The site on the bacterial UPF0102 protein A3B66_04435 posed a problem of mixed chemistry. A binder had to cover a long helical face of aliphatic and aromatic side chains while accommodating the basic residues and loops beside it.

Target sequence: MPKLPPSFKPTNYLRGMIAEIYAILYLTLKGYRILAWRYKTPVGEVDIIAKRGRVVSFVEVKLRPDMDSGLYAITPRAQQRIARAAGHFMVSHPRLQALSQRFDALVVCGFLVRHLDNAWISPT

Starting minibinder, 85 residues: QPSSSLVRYDREEFVRYFRRLAARQGLDPDAAEELAEEFLEMMSGESGEIVFPARLQAAFERVLDRFLRYVVELEDDEEEEEEEQ

Predicted starting complex, target first:
Amino acid sequence: MPKLPPSFKPTNYLRGMIAEIYAILYLTLKGYRILAWRYKTPVGEVDIIAKRGRVVSFVEVKLRPDMDSGLYAITPRAQQRIARAAGHFMVSHPRLQALSQRFDALVVCGFLVRHLDNAWISPT
Amino acid sequence: QPSSSLVRYDREEFVRYFRRLAARQGLDPDAAEELAEEFLEMMSGESGEIVFPARLQAAFERVLDRFLRYVVELEDDEEEEEEEQ
């Protein structure tokens, strides 16, 4: 009997990872260099870290069913976790510390991408 | 100026390509085919094909390899964490 998966239905987690792949391709097309994907630390995580010119962007990717359902809401808790992971990254990469930091959201809905640069300002 | 040339995978071409990459990571062929179908659903749009600028081919392959490795490692990491408790 062949071992076929009975019905492999992607979880929201796996669909989120596929959306991140699409985001990476989008950012690459726009001239970004991808520095990290799914950067995890004990204190937080960042979906994508990318650089273009003298700016390091810490990007949160959101997969949404449509573009008009509160696309920009990144909770204060998520913002803090991203900021902590960004600090961890910059300590580990001293050659990047002179560059400007930016916190972005990238919303994926089907083939539509909305890149919100400077989506929020990092808390102190 | 960006290149106007495109890379194009129809469904059969993409599934075959994806399964080849997945086999290098040791992923079950049936699981690989179902993941490939999900990529087609999310990325092909109404055409049923995956299409992107040719200059992105190497980046596309690299990120797919990392995705497949991550999927396999995620299962191993979960087993490792359970054993450590």

The starting binder used mainly its second and third helices, with F39, F60 and F67 lying along target I18, I21 and L25. Each variant was made from, and compared with, the baseline, meaning the best design up to that point. All structures and binding changes were computed from predicted interfaces, and none was measured.

## Positions 34, 41 and 43

Swapping E to R at position 34, E to Q at position 41 and M to I at position 43 had a negative predicted effect. In the baseline, these helix 2 residues all reached the target: M43 rested on target Y22, while E34 and E41 grazed target K9 and R15, respectively. The variant could not be placed reliably, leaving the cause open.

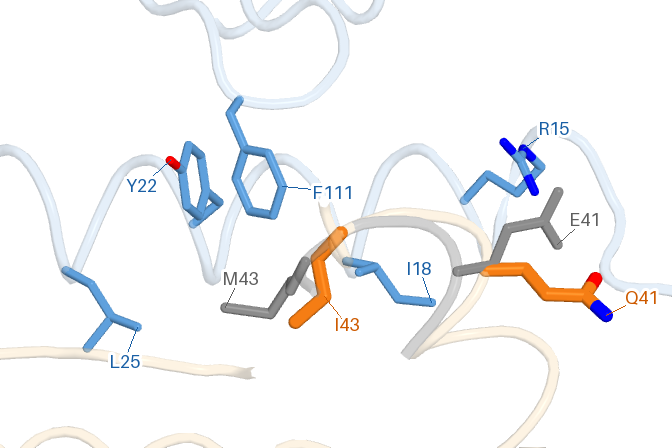
M to I at position 43 and E to Q at position 41, overlaid on the baseline pose, with old side chains gray, new ones orange and target residues, including R15 and Y22, blue. These views use one predicted model apiece and draw its polar contacts as dashes; a bond that most other predictions lack is treated as absent in the text.

## Positions 42, 64 and 70

With M to I at position 42, L to S at position 64 and Y to S at position 70, the binder was predicted to bind more weakly. M42 had nestled among target R15, I18, A19 and L63. On helix 3, L64 had brushed target I21, and Y70 had covered target M17 and hydrogen-bonded to target K40. No dependable pose emerged, though the loss of nonpolar surface was a plausible cost.

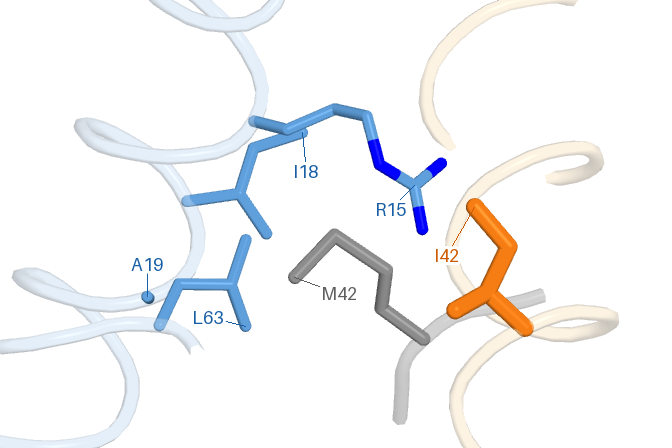
M to I at position 42, overlaid on the baseline pose beside target R15, I18, A19 and L63.

## Positions 30, 38 and 41

The modelled interface deteriorated after three helix 2 swaps: D to G at position 30, E to V at position 38 and E to D at position 41. D30 had touched target L4, and E38 had lain against target P10 and I18 while forming a salt bridge with target R15. Valine cannot keep that charge pair, which may have mattered, but the variant's placement was uncertain.

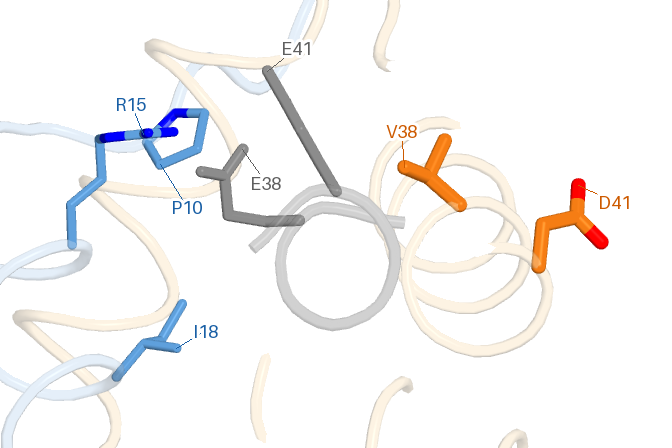
E to V at position 38 and E to D at position 41, overlaid on the baseline pose near target P10, R15 and I18.

## Positions 41 and 74

Pairing E to P at position 41 with L to K at position 74 was predicted to be damaging. E41 had only skimmed target R15, whereas L74 on helix 3 had leaned on target Y13. Proline could have distorted helix 2, and lysine could have spoiled a nonpolar contact, but there was no trustworthy pose in which to check either idea.

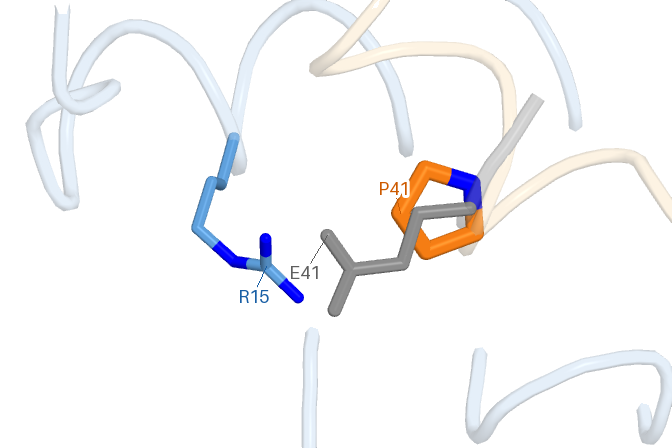
E to P at position 41, overlaid on the baseline pose next to target R15.

## Positions 34, 53 and 70

The swaps E to W at position 34, P to F at position 53 and Y to E at position 70 made the modelled interaction weaker. E34 and the strand residue P53 had made glancing contacts with target K9 and L29, respectively. Large rings may have fitted poorly there, although the complex was too uncertain to blame any one swap. The starting design remained the baseline.

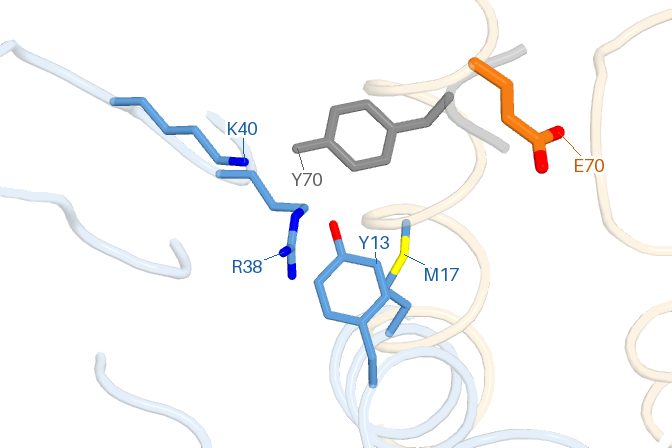
Y to E at position 70, overlaid on the baseline pose among target Y13, M17, R38 and K40.

## Positions 43, 63 and 70

With M to L at position 43, V to L at position 63 and Y to E at position 70, the modelled interface improved greatly. L43 kept the contact with target Y22. Binder L63, on helix 3, retained target I21, I24 and W37 and also reached target L25, suggesting that the longer side chain filled this hydrophobic patch more fully. E70 traded the hydrogen bond to target K40 for one to target Y13, and lay against both that ring and target M17.

The same glutamate had appeared in the preceding variant, so the accompanying swaps evidently mattered. All three swaps entered the baseline.

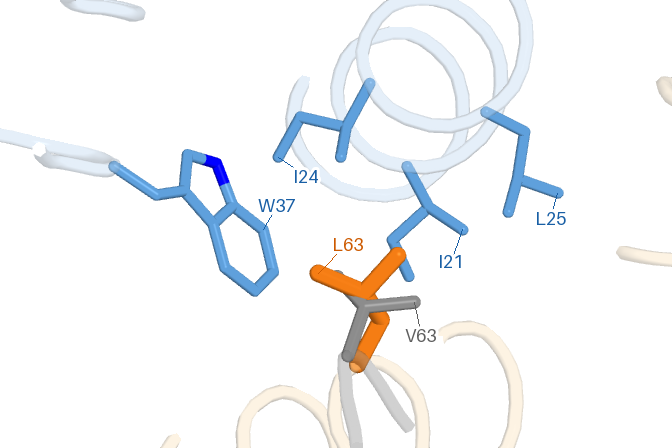
V to L at position 63, with target I21, I24, L25 and W37.

## Positions 26, 30 and 41

Combining G to W at position 26, D to V at position 30 and E to D at position 41 had a strongly negative predicted effect. Neither the loop residue G26 nor D30 held a steady target contact in this baseline, but E41 now formed a salt bridge with target R15. Shortening that acid or losing a flexible glycine might explain why no convincing pose was found.

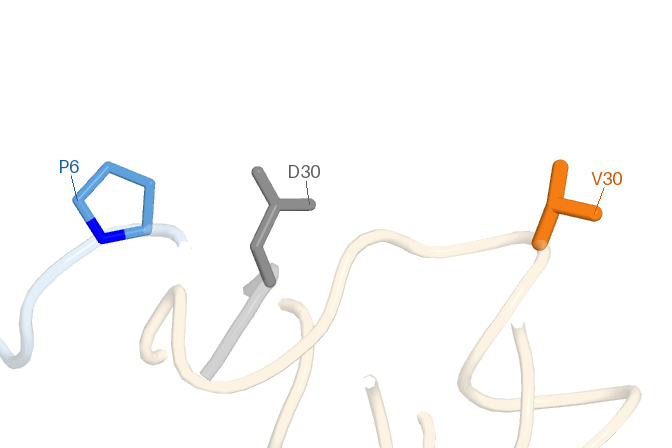
D to V at position 30, overlaid on the baseline pose near target P6.

## Position 44

On its own, S to A at position 44 was predicted to be tolerated, with essentially no change. Neither side chain engaged the target consistently from this loop, so the hydroxyl appeared dispensable. The baseline kept serine.

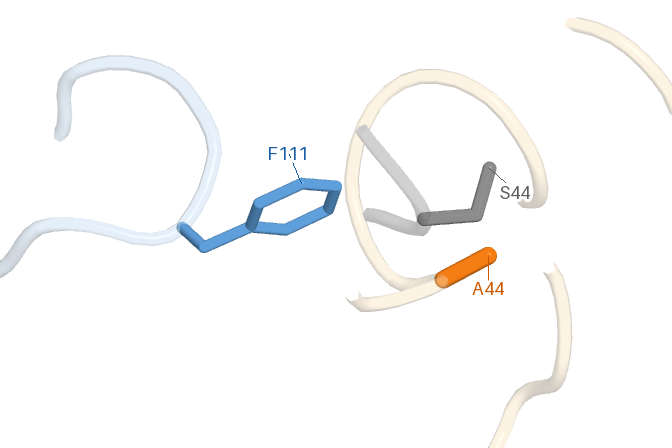
S to A at position 44, with target F111.

## Positions 34 and 46

After E to V at position 34 and E to P at position 46, the binder was predicted to bind more tightly. V34 kept the glutamate's contact with target F8 and added target P10. In the loop, P46 settled against target F111, whereas E46 had lacked a steady partner, and binder M42 also gained target V108. Replacing acids with compact nonpolar residues probably suited these hydrophobic neighbours. Both swaps were carried forward, their separate contributions unknown.

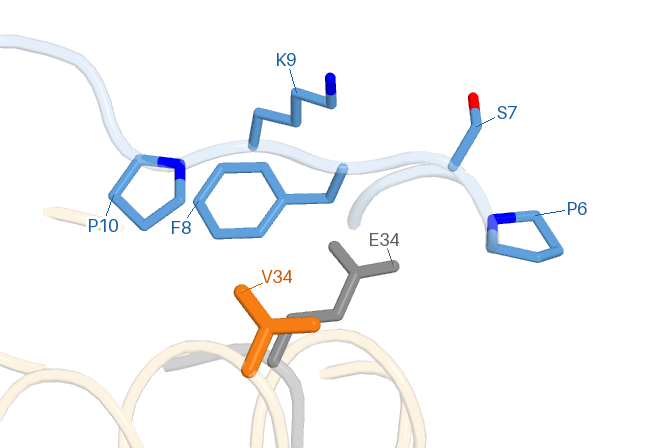
E to V at position 34, beside the target stretch from P6 to P10.

## Positions 27 and 44

Two loop swaps, L to E at position 27 and S to V at position 44, left the modelled interaction much weaker. L27 had made no lasting target contact, and S44 had only brushed target F111. The variant had no reliable pose, and those sparse contacts did not explain so large a loss.

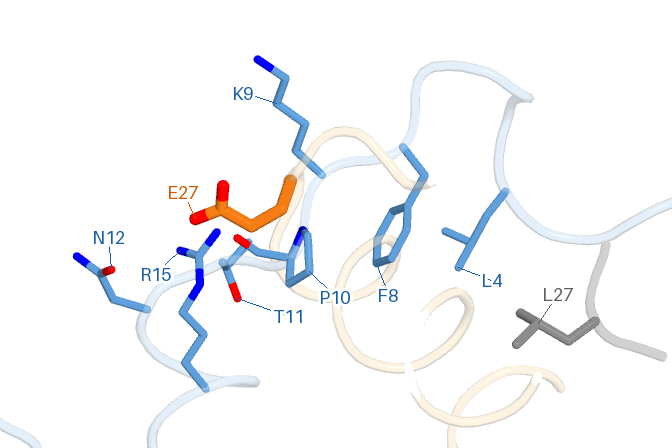
L to E at position 27, overlaid on the baseline pose with target residues including L4, F8 and R15.

## Positions 28, 42 and 75

The predicted effect of D to E at position 28, M to W at position 42 and E to M at position 75 was negative. M42 had fitted against target I18, A19, L63 and V108, with a backbone hydrogen bond to target F111. W42 met only target L63 and G110, as though the rigid ring could not follow methionine into the site. E28 stayed peripheral and M75 gained target L4, while binder A31 lost target F8.

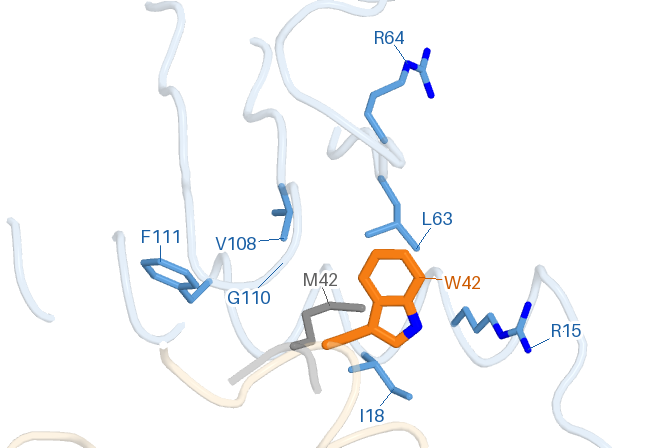
M to W at position 42, with target residues including I18, L63, V108, G110 and F111.

## Positions 59 and 66

Together, A to L at position 59 and R to E at position 66 were predicted to be severely damaging. On helix 3, A59 had no steady target partner, but R66 had lain on target W37 and hydrogen-bonded to its backbone. An acid might have seemed a better neighbour for nearby target R38, yet the variant could not be positioned with confidence. Losing the arginine's contacts or adding bulk at position 59 could have been responsible.

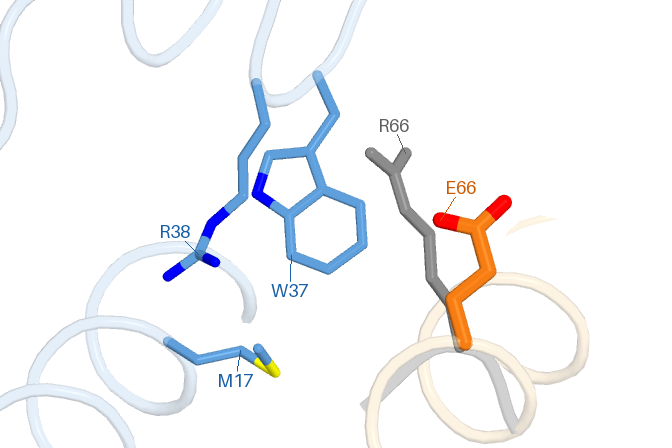
R to E at position 66, with target M17, W37 and R38.

## Positions 28, 31 and 38

With D to E at position 28, A to S at position 31 and E to V at position 38, the modelled interface deteriorated sharply. A31 had touched target F8, and E38 had rested on target P10 while pairing with target R15. The binder adopted a different pose in which none of the new residues held a contact, suggesting that this part of helix 2 had helped to orient it.

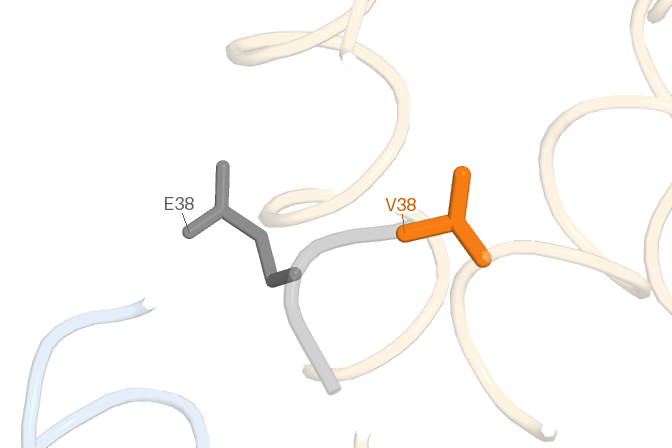
E to V at position 38, with the old binder overlaid on the new pose and no target residue near enough to draw.

## Positions 38, 66 and 76

A variant carrying E to Q at position 38, R to T at position 66 and D to G at position 76 was predicted to bind far more weakly. The salt bridge to target R15 and the hold on target W37 both disappeared, while position 76 stayed out of contact. As the pose shifted, binder V34 lost target F8 and binder M42 lost target V108. Glutamine keeps glutamate's shape without its charge, so the missing charge was one plausible cause.

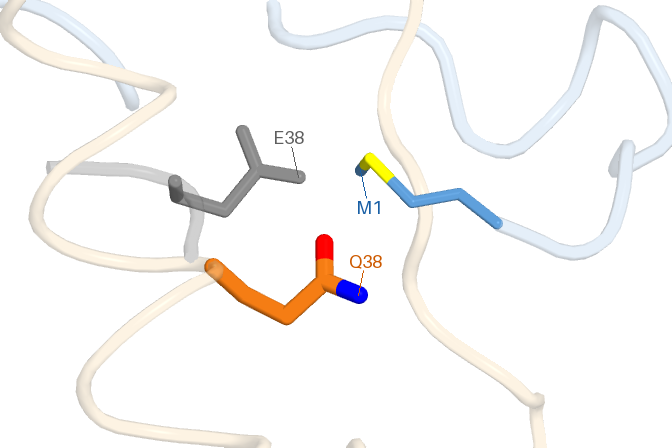
E to Q at position 38, with the old binder overlaid on the new pose near target M1.

## Position 31

Swapping A to V at position 31 made the modelled interaction stronger. Both residues sat against target F8 from helix 2, so the gain involved no new partner. The larger valine presumably covered the aromatic ring better, and it joined the baseline.

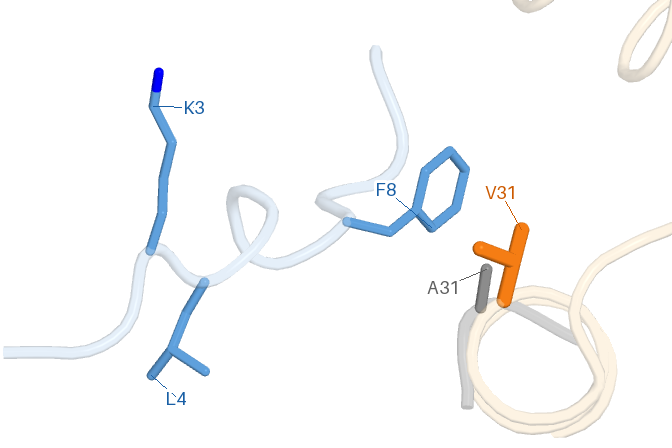
A to V at position 31, with target K3, L4 and F8.

## Position 63

Reverting L to V at position 63 had a large negative predicted effect. Valine kept target I21 and W37 but lost target I24 and L25, and a new contact between binder F60 and target I21 did not compensate. This isolated swap suggested that leucine's reach accounted for much of the earlier three-swap gain. Leucine stayed.

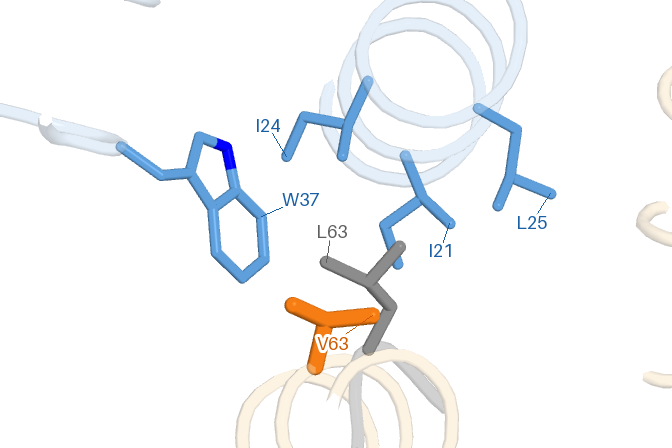
L to V at position 63, with target I21, I24, L25 and W37.

## Position 41

With E to D at position 41 alone, the binder was predicted to bind more weakly. Neither acid contacted the target steadily in this background, but neighbouring binder M42 lost target Y22. The effect may have been indirect, since aspartate supports helices less well than glutamate.

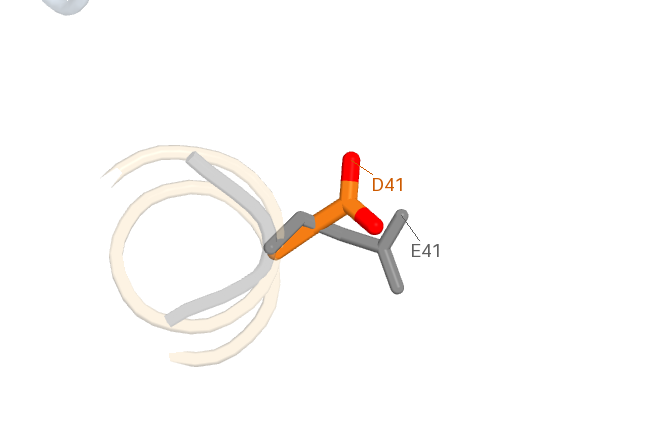
E to D at position 41, with no target residue near enough to draw.

## The resulting design

The best design carried A to V at position 31, E to V at position 34, M to L at position 43, E to P at position 46, V to L at position 63 and Y to E at position 70. It was predicted to bind far more tightly than the start, through a confidently modelled interface.

Its sequence: QPSSSLVRYDREEFVRYFRRLAARQGLDPDVAEVLAEEFLEMLSGPSGEIVFPARLQAAFERLLDRFLREVVELEDDEEEEEEEQ

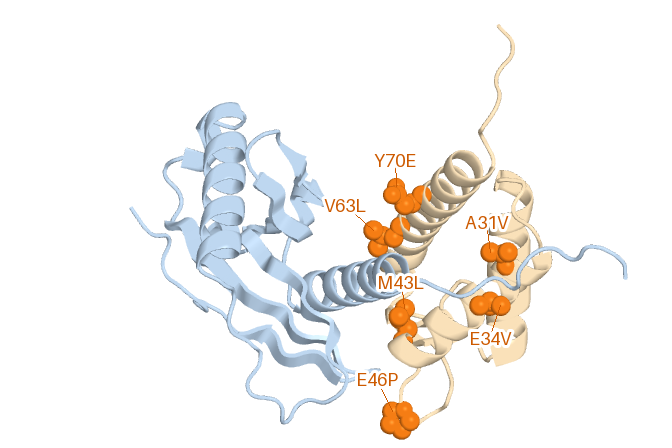
The whole final complex, with the target pale blue, the binder pale orange and side chains that differ from the start as orange spheres.

The predictions favored a continuous hydrophobic face along the target helix, supplied by binder F39, L43, L56, F60, L63, F67, V71 and L74. The clearest preference was for leucine over valine at position 63, facing target I21, I24, L25 and W37. Near the target's loops they favored compact nonpolar residues: valine at position 31 against target F8 and, tested only as a pair, valine at 34 and proline at 46 against target F8, P10 and F111.

The favored design also kept a flexible methionine at position 42, glutamate at 38 for target R15 and arginine at 66 for target W37, and gained glutamate at 70 for target Y13, although the evidence for these came from combined swaps. The predictions argued against shortening the side chains at positions 63 and 41 and, less certainly, against a bulky ring at 42, a neutral residue at 38 or replacing the arginine at 66.